# Designing a minibinder for a Flavobacteriales collagen-like protein

Target, a collagen-like protein from a Flavobacteriales bacterium: MKTFKKTVLLTLIASISLLFSCAKDGKDGAPGPAGQAGNANVKSQIFDVNSWNWSSNQTNLNATIISNTIVNSGSVMVYMETSAYSGVWAALPLSFSGTEVIYAYSASNVNIVANPQPTSLERFKVVAVASSARIANPNVDYTNYEEVKATFNLKD

Starting binder: HEKKKYRFTFEFIISENDSIVIKGILDTEDGAAKMTFYRNINGIETELGPVAIVANLEEEDLDLIAELFKMEYEKKYGKKLKVKKEIIEIN

Modelled complex:
């Protein structure tokens, strides 16, 4: 089997499979305000991840900006700043030059899987976008962090 | 180069009325897929919560996702799974 060529995919699938033995219904059965499209919020949260925070090519970010509503109807983007390119936020998923970084998100959490495992400080910016904000801005290139920052007036 | 999207559904049957379902869309332009996970009990699907964002995929890799999940689940929980796969080109 050629699964070893997809190390980050295997790791992410294995991590997710741990969640299924005692799965519970999500708590978000609550709708947003009365069918209102006023849920036009975009929020961001930055995480500094030191080398010792990684285990088995993974780390978890306590991304409290990710609500059940964001998971069910919104979008979550993650950007990575490496020490080699300070001030440059590259969108995940990332695949170049022997490096792969992918992610999964759920309420209040982002699981990052990276190969090779980082050995220095890495920074991640999580951006949670409500469905209404994405609909109002359909032409934004979400792989371009500077465009996202300018569009939604985000702060570094 | 081809700008195709594939919708895929993988069902992992645990017993007659109990399965796990992975649903996703692969966009071949960037090789990325977004995947959502469900538990199906007696025909009722409930979201399990995680949404996975993966990269560097081609259409051929979708079968690998199903095989990896089956392998990891069976290893962790000791329950054999039967797999049903559906892959449909959209656009």
């Amino acid at each position: 089997m050629k699964t070893f060529k997809k190390t980050v995919l295997l790791t992410l699938i294995a991590s997710i499979s741990l969640l299924f033995s005692c799965a519970k219904d999500g708590k978000d059965g609550a709708p947003g305000p009365a069918g209102q499209a006023g849920n036009a919020n975009v929020k961001s949260q930055i995480f500094d991840v030191n080398s010792w925070n990684w285990s088995s090519n993974q780390t978890n970010l306590n991304a409290t900006i990710i609500s059940n509503t964001i998971v069910n109807s919104g979008s979550v983007m993650v950007y990575m700043e490496t020490s080699a390119y300070s001030g440059v936020w590259a969108a995940l998923p990332l695949s170049f030059s022997g490096t792969e970084v992918i992610y999964a998100y759920s309420a209040s959490n982002v699981n990052i899987v990276a190969n090779p495992q980082p050995t220095s400080l890495e920074r991640f910016k999580v951006v949670a976008v409500a469905s209404s904000a994405r609909i109002a801005n359909p032409n934004v290139d979400y792989t371009n962090y500077e465009e996202v920052k300018a569009t939604f007036n985000l702060k570094d | 180069h081809e700008k195709k999207k594939y919708r895929f559904t993988f069902e992992f049957i645990i017993s007659e009325n109990d399965s796990i379902v992975i649903k996703g869309i692969l966009d071949t332009e960037d090789g990325a897929a977004k995947m959502t996970f469900y538990r199906n009990i007696n025909g009722i699907e409930t979201e399990l919560g995680p949404v996975a964002i993966v990269a560097n995929l081609e259409e051929e890799d979708l079968d690998l996702i199903a095989e990896l999940f089956k392998m990891e689940y069976e290893k962790k929980y000791g329950k054999k799974l039967k797999v049903k796969k559906e892959i449909i080109e959209i656009n």

All structures and outcomes here are computed, with each effect inferred by comparing predicted interfaces rather than measured.

## D63E

Q: The binder's helix residue D63 has no lasting target contact. If D63E were made, would predicted binding suffer?

A: No, it would hold about steady. E63 makes no lasting contact either, probably why the longer acid matters little. The starting binder remains the working design.

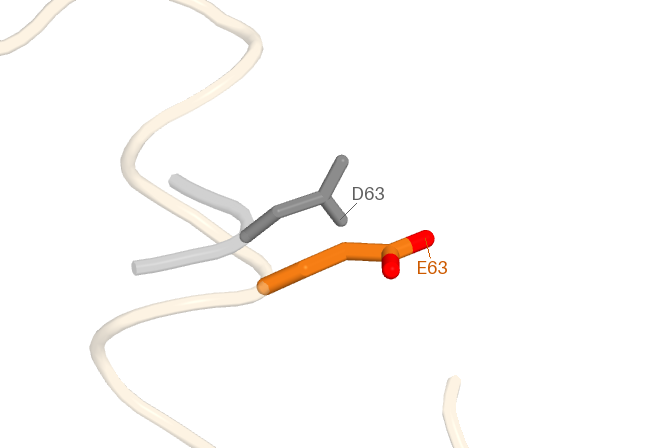
D63E, with no target residue close enough to draw; close-ups show old side chains gray, new ones orange and target residues blue. These views use one predicted model apiece and draw its polar contacts as dashes; a bond that most other predictions lack is treated as absent in the text.

## F37Y+V51A+A55E

Q: Binder F37 touches target I16 and F20, V51 pairs backbones with target Y105, and A55 meets target P93. Is F37Y+V51A+A55E predicted to be affinity-enhancing, affinity-reducing or affinity-neutral?

A: Strongly affinity-reducing in the model, so it is dropped. No reliable pose emerges. Adding polar groups beside nonpolar surfaces may hurt, but no single mutation can be blamed.

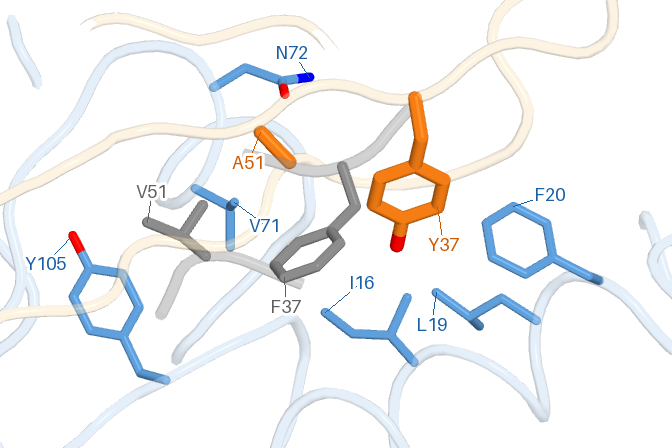
F37Y and V51A with target I16, L19, F20, V71, N72 and Y105.

## F37G+I53Q+L64I

Q: Besides F37's nonpolar contacts, binder I53 lies against target P93, Y103 and Y105, and L64 against target K6. Is the target predicted to be bound less tightly after F37G+I53Q+L64I?

A: Yes, far less tightly, and the set is discarded. The binder finds no convincing placement, plausibly because losing a ring and making position 53 polar strip away hydrophobic surface.

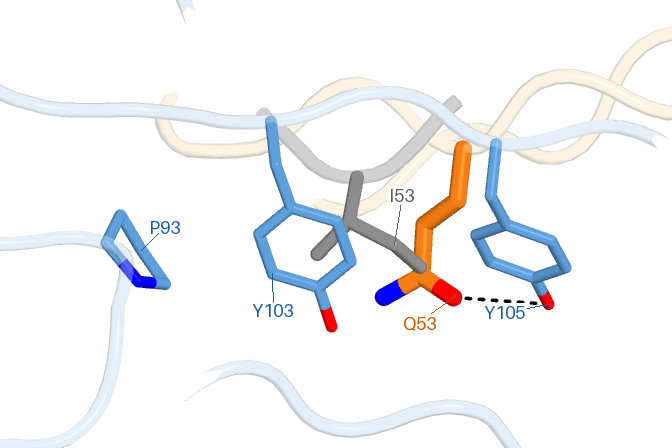
I53Q with target P93, Y103 and Y105.

## N56M+L68I

Q: Binder loop residue N56 hydrogen-bonds to target K6 and E100, while helix residue L68 touches target T3, L9 and L10. What does N56M+L68I do to predicted binding?

A: It strengthens it greatly, giving a new working design. The pose shifts: M56 meets target P93 and bonds to K5 through backbone, and I68 touches target L9, L10 and I13. Binder V51 releases target Y105, while K34 bonds to the backbone of target V71 and G74. The gain may come from this whole rearrangement.

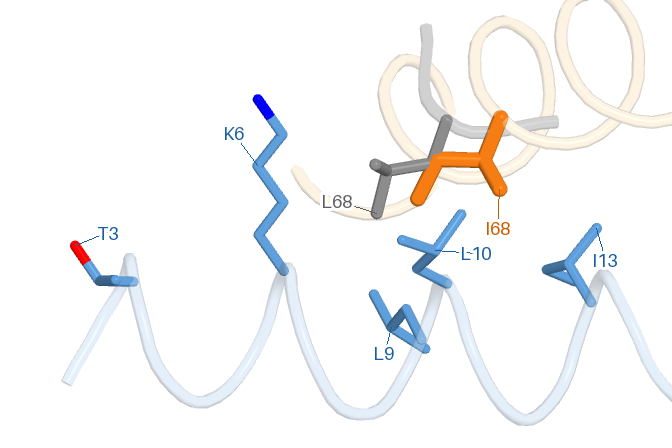
L68I with target T3, K6, L9, L10 and I13.

## A55V+F69I

Q: Binder A55 now touches target I102, and helix residue F69 covers target I13, S17 and F20. If A55V+F69I were made, would predicted binding suffer?

A: Yes, severely, so the pair is rejected. V55 keeps I102, but I69 only grazes I13, and binder E72 and K76 lose contacts. Isoleucine probably lacks the ring's reach, though valine may contribute.

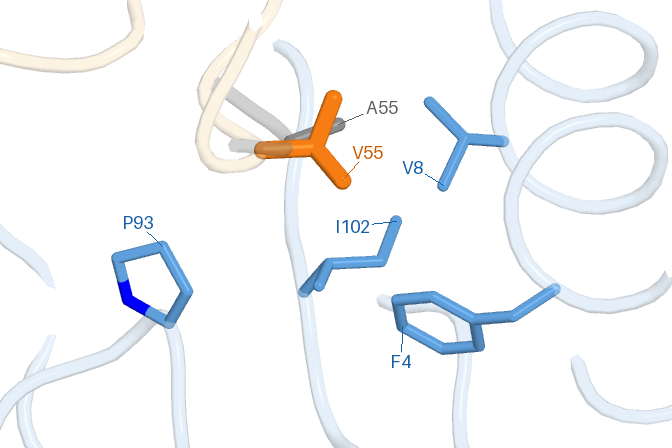
A55V with target F4, V8, P93 and I102.

## M56N

Q: Binder M56 contacts target K5 and P93. How is M56N, which restores the original residue, predicted to rank: affinity-enhancing, affinity-reducing or affinity-neutral?

A: Sharply affinity-reducing in the prediction, so methionine stays. N56 bonds to target K6, binder V51 pairs with target Y105 again, and binder K34 loses its bonds. L68I alone evidently cannot hold the shifted pose; in this background, methionine seems necessary.

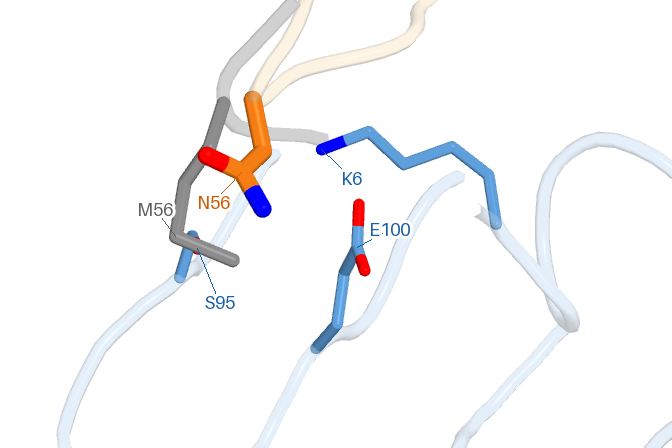
M56N with target K6, S95 and E100, the old binder laid onto the new pose.

## A52R+L57H+I68F

Q: Binder strand residue A52 pairs with and touches target Y105, L57 meets target L9, and I68 contacts target L9, L10 and I13. Will A52R+L57H+I68F loosen the modelled grip on the target?

A: Yes, greatly, and it is set aside. No dependable pose is found. Crowding by the larger side chains is a plausible but unproven cause.

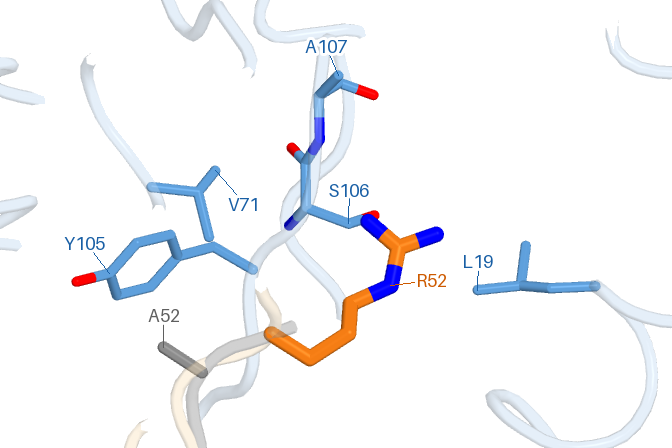
A52R with target L19, V71, Y105, S106 and A107, the variant laid onto the earlier design's pose.

## A52G

Q: Binder A52 meets target Y105 through both backbone bonding and close packing. What does A52G do to predicted binding?

A: It strengthens it, and joins the working design. G52 keeps the backbone bond without the packing, while binder V51 gains target F20 and a few other contacts are traded. Removing the methyl group may let the strand settle more comfortably.

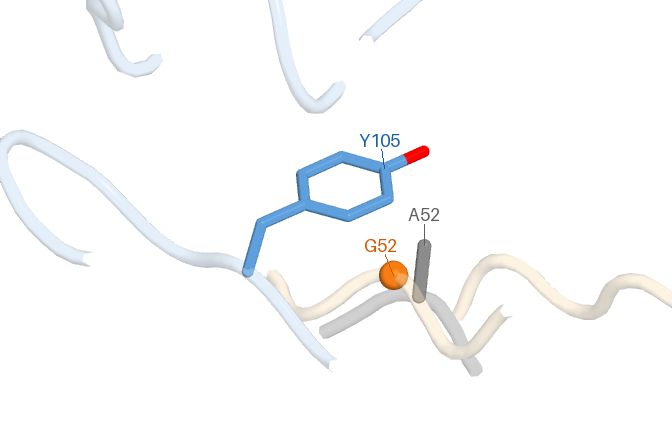
A52G with target Y105.

## P50K+M71E+Y73F

Q: Binder P50 rests against target N68, V71 and N72, Y73 touches target S21, and M71 has no stable contact. With P50K+M71E+Y73F, would predicted binding suffer?

A: No, it would stay about level, and the working design is unchanged. K50 retains only target N72, F73 touches target S17, and E71 remains uninvolved. Gains by binder I53 and F69 may offset the losses.

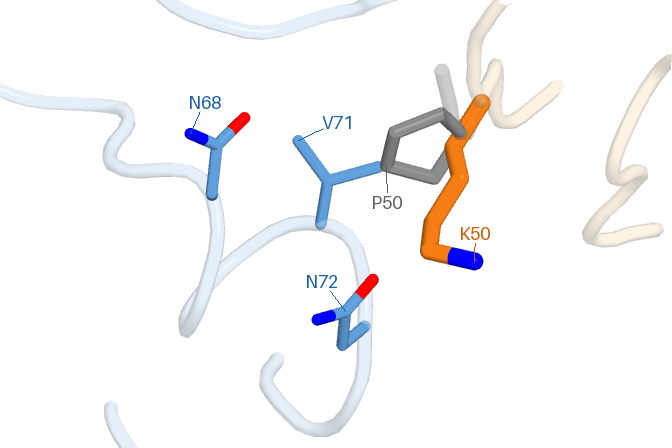
P50K with target N68, V71 and N72.

## F12Y+P50E+M56N

Q: Binder F12 has no lasting target contact, P50 touches target N68, V71 and N72, and M56 contacts target K5, P93 and S95. Is F12Y+P50E+M56N expected to enhance affinity, reduce it or be neutral?

A: It is predicted to enhance it, and all three mutations are kept. E50 hydrogen-bonds to target N72, Y12 stays off the interface, and N56 retains target K5 and P93. Binder M35, I65 and F69 gain nonpolar contacts. Perhaps G52 or E50 now steadies the pose, making methionine dispensable, but no mutation is isolated.

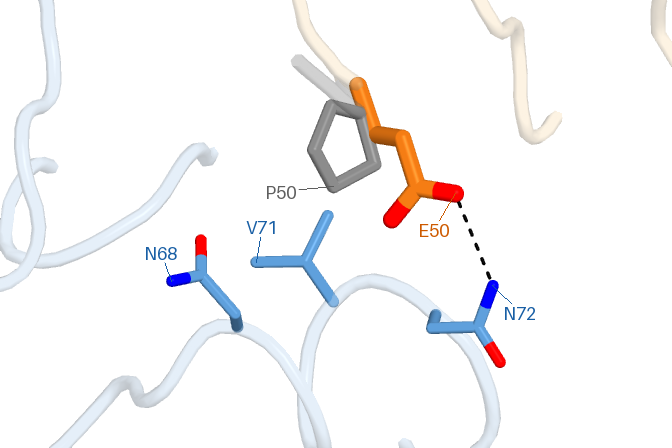
P50E with target N68, V71 and N72.

## F37L+I53L+E72N

Q: Binder F37 touches target I16 and F20, I53 touches I16 too, and E72 meets target A14 and S17. Is the target expected to be held less tightly after F37L+I53L+E72N?

A: Yes, less tightly, so the set is dropped. L37 loses F20, L53 moves to target L9 and L12, and binder N72 keeps its predecessor's partners. Binder E50's hydrogen bond also goes. Thinner coverage of target I16 and F20 may explain the decline.

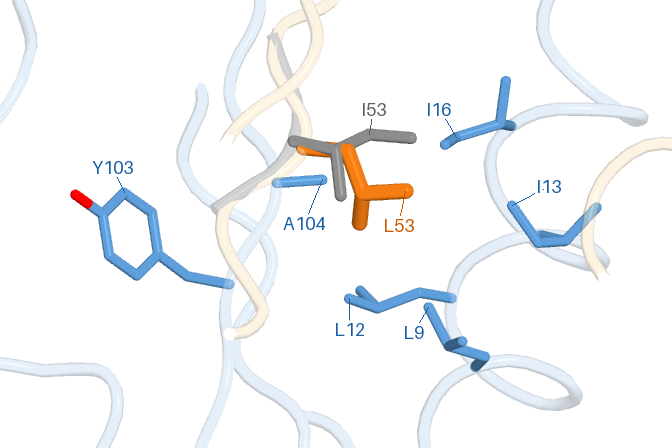
I53L with target L9, L12, I13, I16, Y103 and A104.

## D30P+V51L+Y73R

Q: Binder V51 sits against target I16 and F20, while D30 and Y73 just brush target R134 and S17, respectively. What does D30P+V51L+Y73R do to modelled binding?

A: It weakens it greatly and is rejected. L51 keeps its partners, P30 has none, and R73 grazes target S17 and S21. Binder M35, L48 and I53 lose their contacts with target I16 or F20, so leucine may displace its neighbours, though the other mutations could contribute.

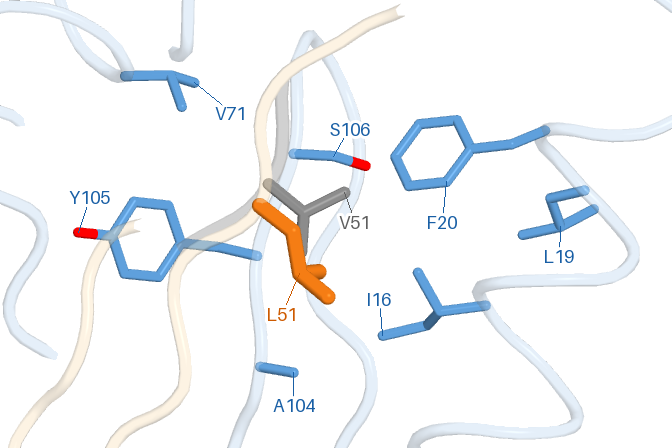
V51L with target I16, L19, F20, V71, A104, Y105 and S106.

## E47Q+E50H+E72L

Q: Binder E47 has no steady partner, E50 bonds to target N72, and E72 touches target A14 and S17. If E47Q+E50H+E72L were made, would predicted binding suffer?

A: Yes, heavily, so the glutamates stay. Q47 remains uninvolved, H50 touches target V71 and N72 without the bond, and L72 meets target I13 and A14. The lost bond and reduced packing around target I16 and F20 probably both matter.

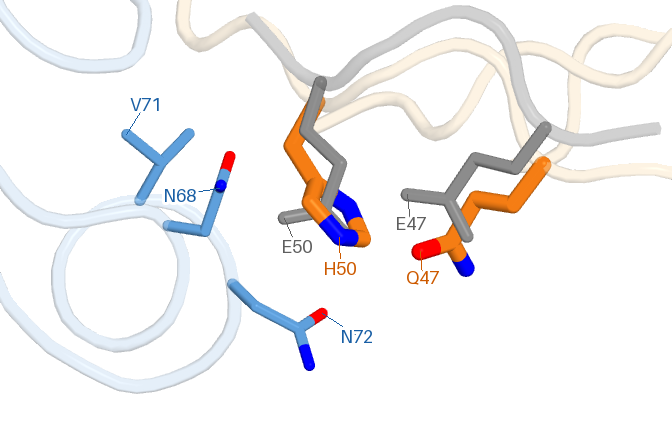
E50H and E47Q with target N68, V71 and N72.

## E50W

Q: Binder E50 both touches and hydrogen-bonds to target N72. Does the prediction class E50W as affinity-enhancing, affinity-reducing or affinity-neutral?

A: Strongly affinity-reducing, so it is not adopted. W50 still bonds to N72 and adds target N68 and V71, while binder M35 loses target I16. These contacts hardly explain so large a drop; the bulky ring may fit poorly here.

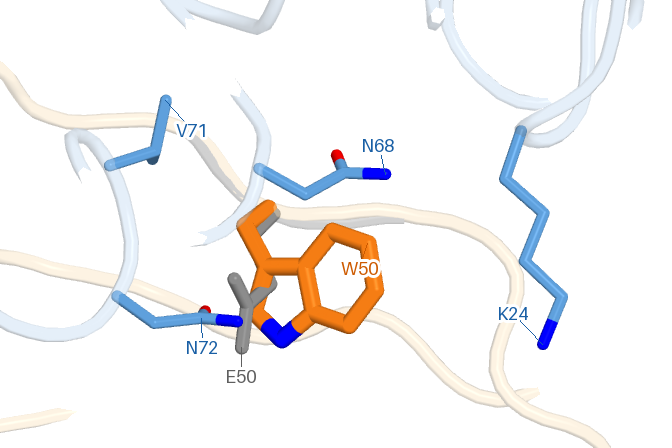
E50W with target K24, N68, V71 and N72.

## L48I+N56S+F69Y

Q: Binder L48 touches target F20, N56 contacts target K5 and P93, and F69 covers target I13, I16 and S17. Will predicted binding be less tight after L48I+N56S+F69Y?

A: Yes, less tight, and the working design stands. I48 merely brushes F20, S56 loses P93, and Y69 loses I16. These small losses of packing probably add up.

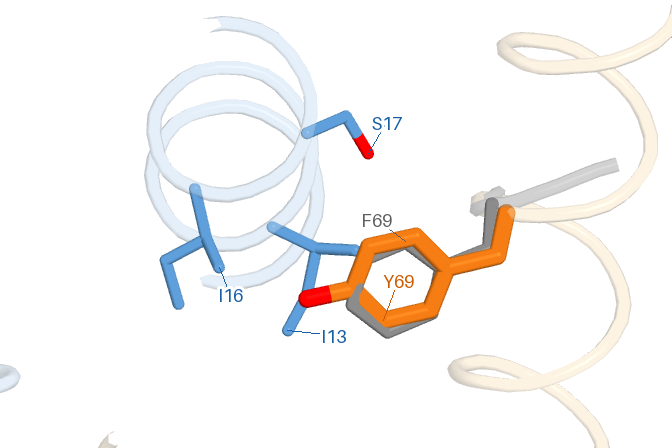
F69Y with target I13, I16 and S17.

## The resulting design

The best design carries F12Y+P50E+A52G+L68I, with position 56 back to asparagine. It has a confidently modelled interface and is predicted to bind far better than the start.

Its sequence: HEKKKYRFTFEYIISENDSIVIKGILDTEDGAAKMTFYRNINGIETELGEVGIVANLEEEDLDLIAEIFKMEYEKKYGKKLKVKKEIIEIN

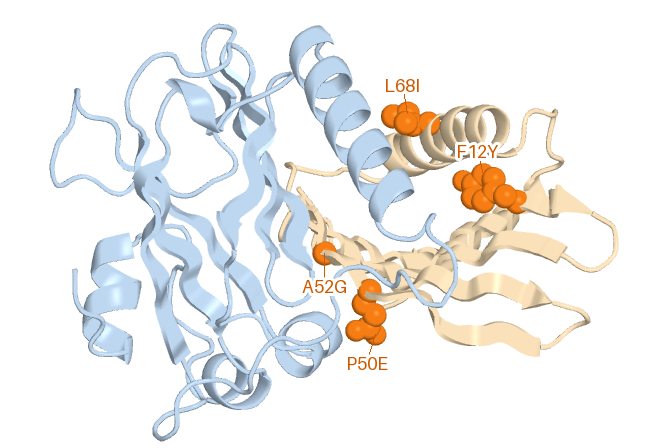
The whole final complex, target pale blue and binder pale orange, with side chains that differ from the start as orange spheres.

## What this target wants

The predictions favor hydrophobic coverage of the target helix. Binder M35, F37, L48, V51 and I53 surround target I16 and F20, while L57, I65, I68 and F69 cover target L9, L10, I13 and I16. Every variant replacing F37 or F69 fares worse, although always alongside other mutations.

They also favor backbone pairing of binder G52 and V54 with target Y105 and Y103, with glycine preferred over alanine at 52. Polar anchors complete the interface: binder K34 to target G74, E50 to N72, D61 to K5 and K76 to S21. Binder position 56 depends on context, needing methionine in one background and accepting asparagine in another.

The predictions argue against tryptophan at binder position 50, and more tentatively against bulk at 51, 52 or 68 and polar replacements in the hydrophobic patch.